User: How does this 78-residue minibinder sit on its target, a bacterial 4Fe-4S ferredoxin-type domain-containing protein?

Starting design: SEEEELDEIAELVQEFLKLVKKILKSLSDSEKAKEIREFFKEAHKELVKFLSSGDYEKAKNFIKNKIKKIKEILKELR

Target: MKGHIIIDRELCKECHLCIHACKKGLITPSNAYNSRGYRPVCFKEEGDECTGCTLCAIACPDIAIEVYRE

Computed backbone of the complex, before any changes:
């Protein structure tokens, strides 16, 4: 199963729970700020390592992550 | 198999997330939206617990129940 995610940069509040939830280590902190002063996380798109497991999305308390599965 | 179980759970989680986002869009900034976000946070805690213990049957039943609940809330808003 292959997947990818879309992170809503404006909803992210920099809690990093999704980083810990991703078993493949595909989510990292960023240095860019959103309009609310948080640094949203980033998804590593190269390599197609994402399986679409949805653990990152369910871990986000702000519901900032959408998962797309093939 | 374990792969099939996780795949089914992922499909259910996607449905749940879609419904929660739909409700939150219709509620915007209301006290009800806060209740929905708390409902989601509780679902997250339980689902992670079941998945970490490998209890996939409980995880599936749990998320199906949450989907049912969120659909009922959506009907009340119409």

Reply: Its first two helices form the interface. Binder V13, F16, L17, F40, H44 and L47 surround target I58, while binder V20, K21, L24 and F40 cover target I63. Salt bridges join binder D7 and E11 to target R69, and binder K21 to target E66. Every structure and binding outcome here is predicted, and none is measured.

User: The first round is K64R, at a helix 3 position with no lasting target contact. Briefly, what does it do to binding?

Reply: It has no predicted effect. The arginine also stays off the target, which probably explains why. The starting design is kept.

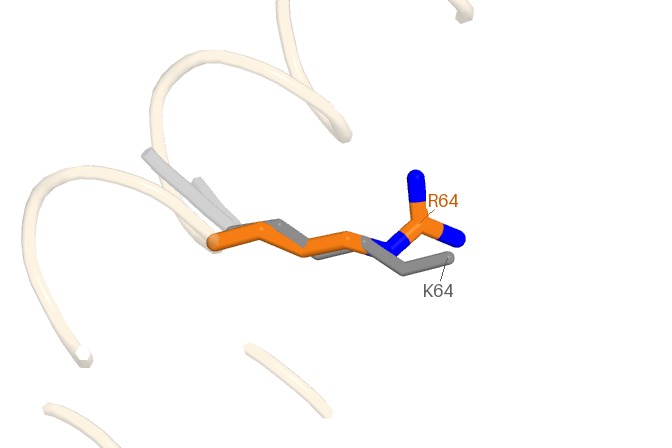
K64R is shown with the old side chain gray and the new one orange; target residues, blue in close-ups, are too distant to appear. The close-ups each come from a single predicted structure, whose polar contacts are dashed; the description keeps to bonds found in a majority of the models.

User: Binder K21 touches target I63 and E66, and H44 on helix 2 touches target I58 and A59. What happens to affinity with K21A and H44Y?

Reply: Predicted affinity falls, and the binder has no reliable placement. Alanine cannot keep the salt bridge and tyrosine may crowd the interface, but their effects can't be separated.

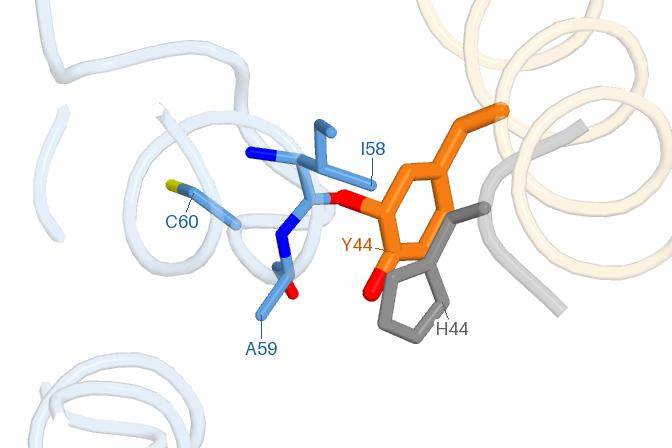
H44Y is shown beside target I58, A59 and C60.

User: L17 on helix 1 rests against target A57 and I58, and K41 on helix 2 against target P61. Assess whether L17I with K41D damages binding.

Reply: It does; modelled binding suffers. The arrangement is too uncertain to read contacts from. Both new residues favor helices less than the old ones, which might contribute.

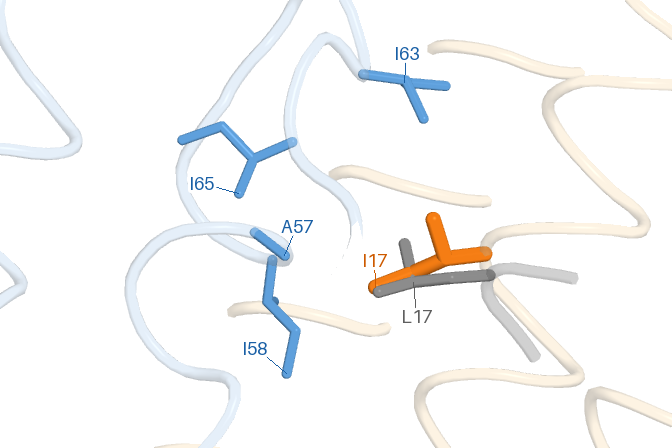
L17I is shown with target A57, I58, I63 and I65.

User: On helix 1, A10 and E11 both touch target R69. Is the variant with A10K and E11D a stronger binder?

Reply: No, it's predicted to be weaker, with no dependable pose. Lysine may repel that arginine, or the shorter aspartate may struggle to reach it.

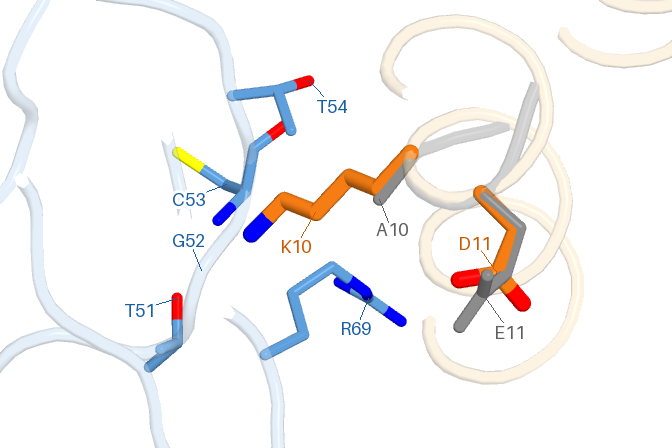
A10K and E11D are laid onto the earlier design's pose, near target C53, T54 and R69.

User: F16 on helix 1 leans on target I58. Explain what F16V does to binding.

Reply: It leaves predicted binding about unchanged. The smaller valine loses that contact, while binder R37 meets target P61 and forms a salt bridge with target D62, perhaps compensating. The replacement isn't kept.

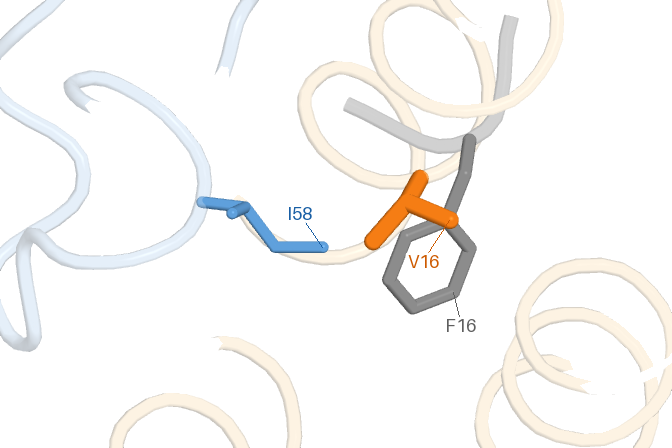
F16V is shown beside target I58.

User: F40 on helix 2 contacts target I58 and I63. Briefly, how does F40Y affect binding?

Reply: It makes no clear computed difference. Tyrosine hydrogen-bonds to the backbone of target A57 and I58 and touches target C60 and I63, while binder D7 loses its backbone hydrogen bond to target R69. These changes may cancel, and the starting design remains the best design so far.

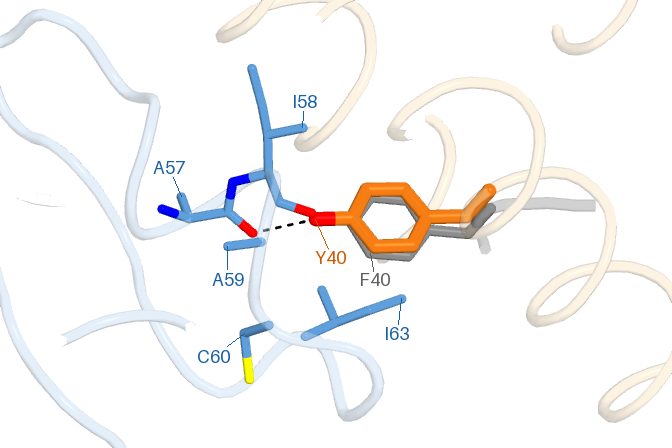
F40Y is shown with target A57, I58, C60 and I63.

User: Binder K21 pairs with target E66, F40 covers target I58 and I63, and K41 meets target P61. What happens to affinity with K21N, F40W and K41V?

Reply: It is expected to fall. No trustworthy pose emerges, so contacts can't single out a cause, though removing the charge opposite target E66 is one candidate.

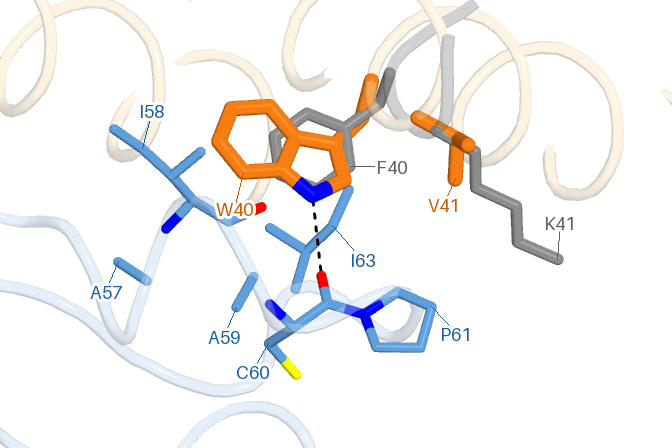
F40W and K41V are shown near target I58, C60, P61 and I63.

User: Binder H44 lies against target I58 and A59, while L77 on helix 3 is off the interface. Assess whether H44R with L77V damages binding.

Reply: It doesn't; predicted binding improves greatly, making this the best design so far. The binder shifts, with R44 against target I58 and P61 and V48 reaching target I58, although the salt bridges from binder E11 and K21 are lost. Arginine's long, flexible chain may fit this surface better. V77 makes no steady contact, so R44 is the likelier cause, but it isn't tested alone.

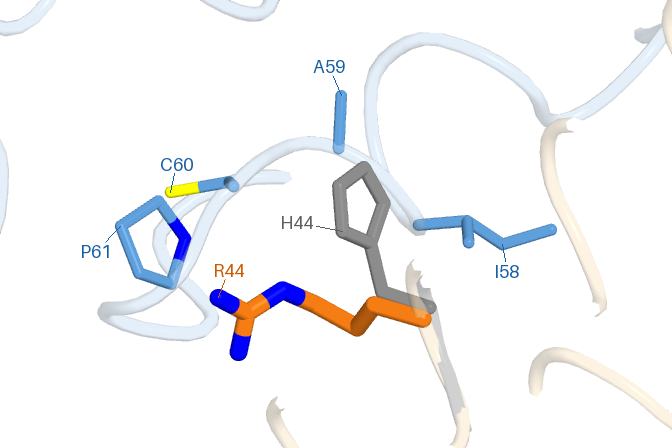
H44R is shown with target I58, A59, C60 and P61.

User: In that design, Q14 on helix 1 touches target V67 and hydrogen-bonds to its backbone. Is the Q14Y variant stronger?

Reply: No, it's modelled as weaker. Tyrosine lies against target R69 instead, and the binder moves, taking V20 off target I63 and V48 off target I58. The ring may be too bulky for the previous fit.

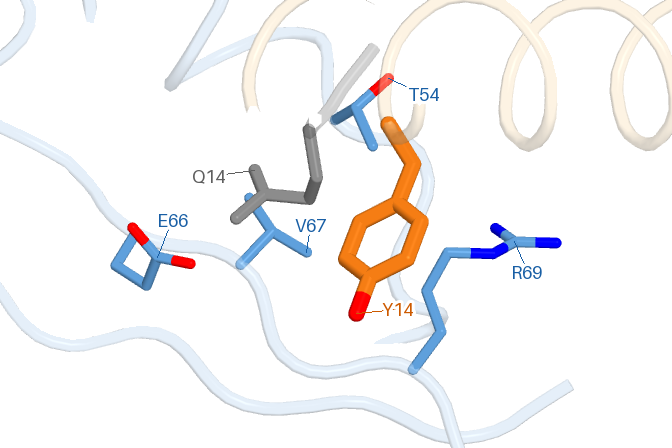
Q14Y is shown with target T54, E66, V67 and R69.

User: L47 on helix 2 touches target I58. Explain what L47W does to binding.

Reply: It impairs predicted binding. Tryptophan still touches target I58, but binder V48 no longer does, suggesting that the large ring disturbs its neighbor's packing. Binder E3 gains a contact with target M1, apparently too little to compensate.

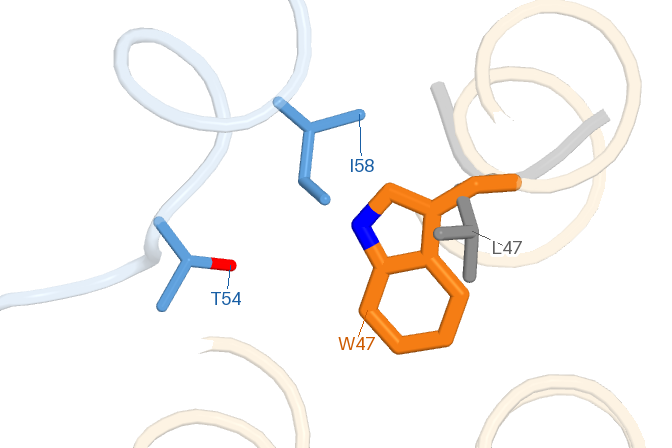
L47W is shown beside target T54 and I58.

User: Binder Q14 bonds to target V67, and R37 on helix 2 has no steady partner. Briefly, what do Q14I and R37Y do to binding?

Reply: They have no net predicted effect, so neither is kept. I14 contacts target T54, V67 and R69, and Y37 reaches target I63. The pose shifts, restoring the salt bridges from binder E11 and K21 but costing binder V20, V48 and L51 hydrophobic contacts, possibly an even trade.

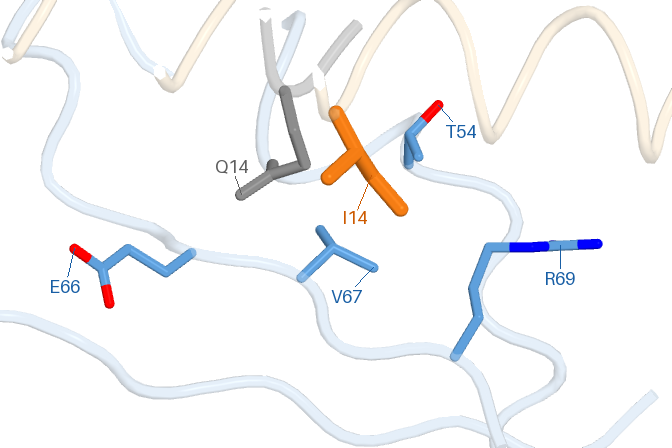
Q14I is shown with target T54, E66, V67 and R69.

User: V48 on helix 2 sits against target I58. What happens to affinity with V48M?

Reply: Computed affinity holds steady, and the replacement isn't kept. Methionine only grazes target A21 and I58. Binder D7 and Q14 gain contacts while binder L51 leaves target L55, so the changes may balance.

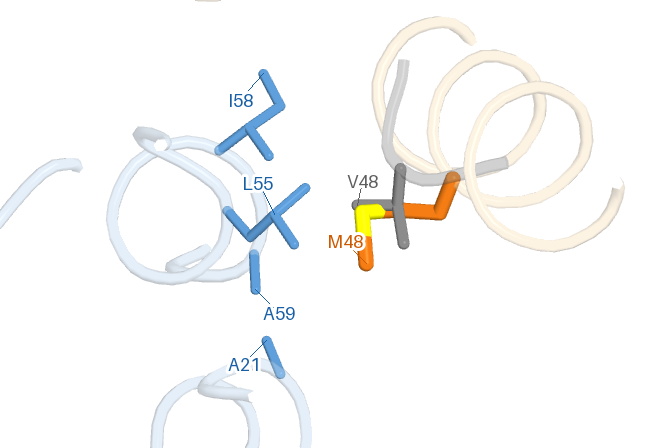
V48M is shown with target A21, L55, I58 and A59.

User: On helix 2, K34 has no lasting contact, and R44 touches target I58 and P61. Assess whether K34E with R44H damages binding.

Reply: It does; predicted binding suffers badly. Histidine returns to target I58 and A59 and misses P61, the pose shifts, and binder V48 leaves target I58. E34 stays off the target. This again points to arginine mattering at position 44, though the charge reversal at 34 could contribute.

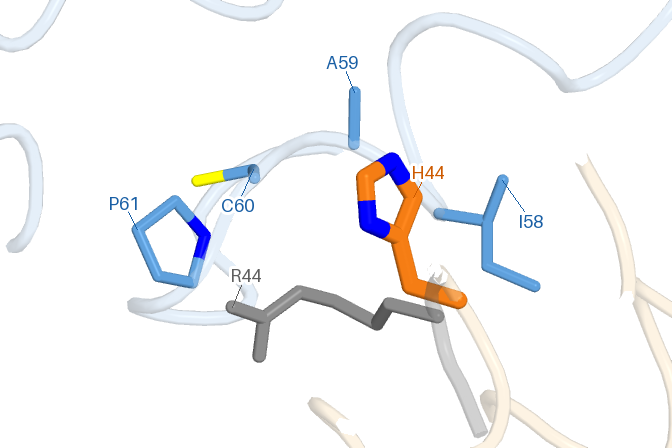
R44H is shown with target I58, A59, C60 and P61.

User: Binder F40 now touches target P61 and I63, V48 touches target I58, and R78 at the binder's end has no steady partner. Is the variant with F40W, V48M and R78Q stronger?

Reply: Yes, it's predicted to be stronger, and becomes the best design so far. W40 spans target I58, P61 and I63 and hydrogen-bonds to the backbone of target C60. M48 meets target I58 and A59, Q78 stays free, and binder D7, E11 and Q14 gain polar contacts with target R69.

Since V48M alone changes little, tryptophan's broad ring and NH donor are a plausible cause, though not an isolated one. F40W also appears in the earlier setback with K21N and K41V, so its surroundings seem to matter.

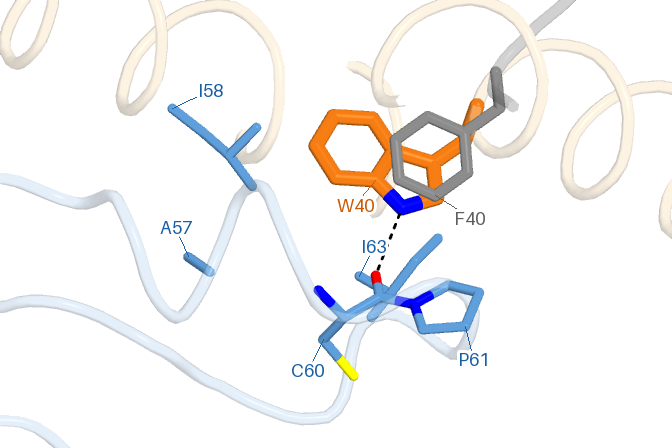
F40W is shown with target I58, C60, P61 and I63.

User: On helix 1, D7 makes a salt bridge and a backbone hydrogen bond with target R69, and V13 touches target T54 and I58. Explain what D7A with V13H does.

Reply: The pair severely impairs modelled binding. A7 hardly reaches target R69, and H13 sits on target A57 and I58. Binder W40 loses its packing on target I58, and binder R44 its hydrogen bond there. The missing charge, crowding by histidine, or both could be responsible.

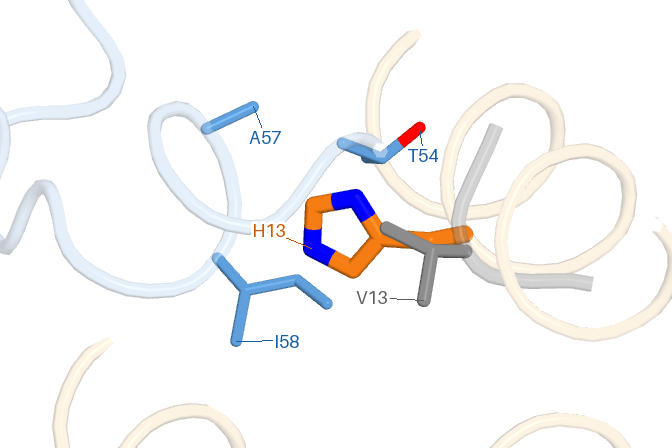
V13H is shown beside target T54, A57 and I58.

User: Binder A10 touches target T54 and R69, V13 touches target T54 and I58, and L17 just brushes target A57 and I63. Briefly, how do A10H, V13L and L17W affect binding?

Reply: They impair it sharply in the prediction. H10 bonds to the backbone of target V67, L13 keeps target I58, and W17 spreads over target T54, A57, I58 and I63. Yet binder D7, E11 and Q14 each lose a polar contact with target R69, so the added bulk may keep helix 1 from seating well.

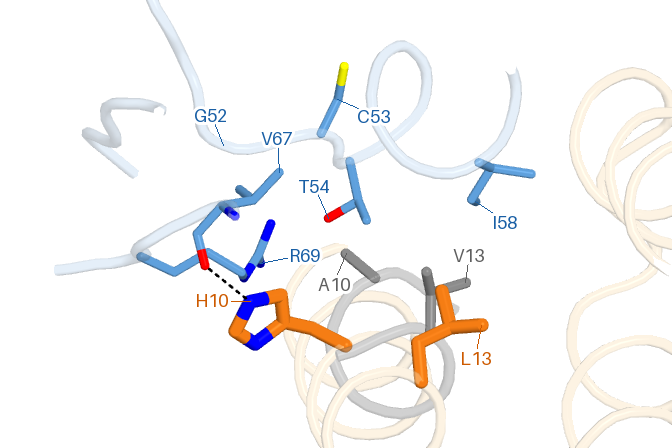
A10H and V13L are shown near target T54, I58, V67 and R69.

User: Binder Q14 now hydrogen-bonds to target R69 and the backbone of target V67. What happens to affinity with Q14I alone?

Reply: Predicted affinity rises, and this becomes the best design so far. Isoleucine gives up those bonds but nestles against target T54, V67 and R69, while binder K21 gains packing on target E66. A compact hydrophobic side chain seems to suit this patch. Its earlier neutral round includes R37Y and lacks W40 and M48, which may explain the difference.

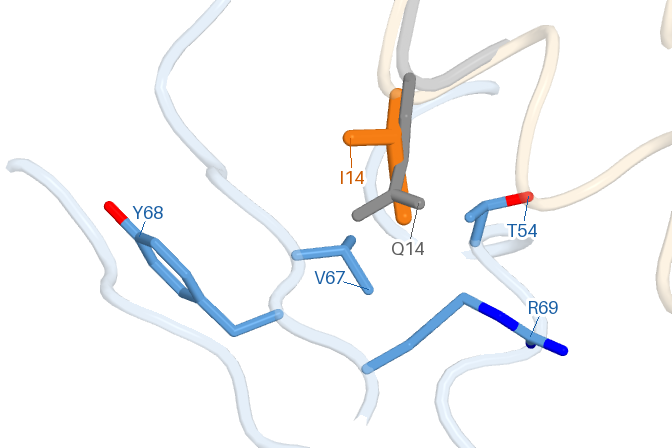
Q14I is shown with target T54, V67, Y68 and R69.

User: Binder A10 touches target R69, I14 covers target T54, V67 and R69, and L47 touches target I58. Assess whether A10S, I14A and L47Y damage binding.

Reply: They do; computed binding suffers greatly. S10 bonds to the backbone of target C53, A14 only skims target T54 and R69, and Y47 keeps target I58. Binder K21 loses its salt bridge, and binder K41 leaves target P61. Lost packing at position 14 is a reasonable suspect, but any of the three may contribute.

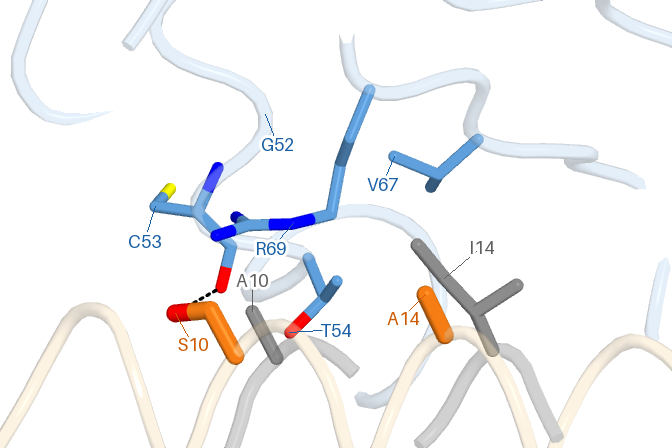
A10S and I14A are shown near target C53, T54, V67 and R69.

User: Binder I14 covers that same patch, K21 pairs with target E66, and W40 spans target I58, P61 and I63. Is the variant with I14D, K21F and W40L stronger?

Reply: No, it's predicted to be far weaker. D14 touches only target R69, F21 only target I63, and L40 only target I58. Packing, a salt bridge and the bond to target C60 vanish together, so the loss may well have several causes.

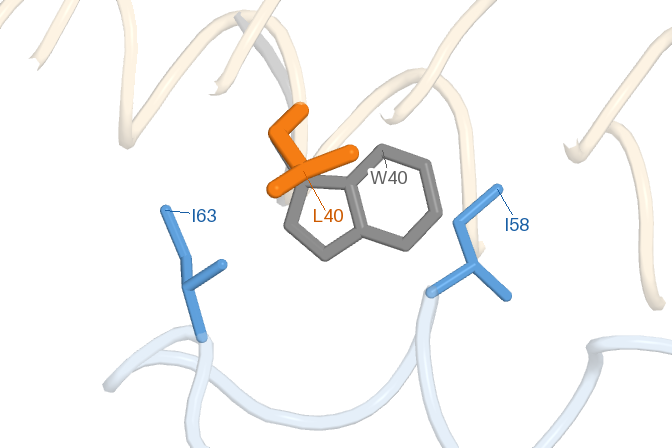
W40L is shown beside target I58 and I63, with the old binder laid onto the new pose.

User: Which design is best overall?

Reply: The one carrying Q14I, F40W, H44R, V48M, L77V and R78Q. It is predicted to bind far better than the start, and its interface is modelled with confidence.

Final design: SEEEELDEIAELVIEFLKLVKKILKSLSDSEKAKEIREFWKEARKELMKFLSSGDYEKAKNFIKNKIKKIKEILKEVQ

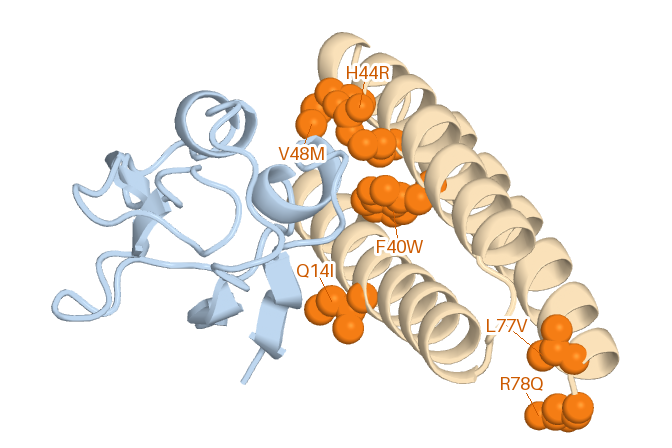
The whole final complex is shown with the target pale blue, the binder pale orange and the side chains that differ from the start as orange spheres.

User: What does this target want from a binder?

Reply: The predictions favor a hydrophobic cradle around target I58, built from binder V13, W40, L47 and M48, with K41 against target P61. They also favor side chains that both pack and donate hydrogen bonds to the target backbone from I58 to C60: tryptophan at binder position 40 and arginine at 44, although neither is tested alone.

On helix 1, they favor a compact hydrophobic residue at 14, a small alanine at 10, acidic residues at 7 and 11 facing target R69, and lysine at 21 facing target E66.

They disfavor tyrosine at binder position 14 and tryptophan at 47. Combined replacements also warn against adding bulk at 10, 13 and 17, shrinking 14 or 40, putting a ring at 44, or removing the charged partners of target R69 and E66. New contacts seem to help predicted binding only when the rest of the interface can accommodate them.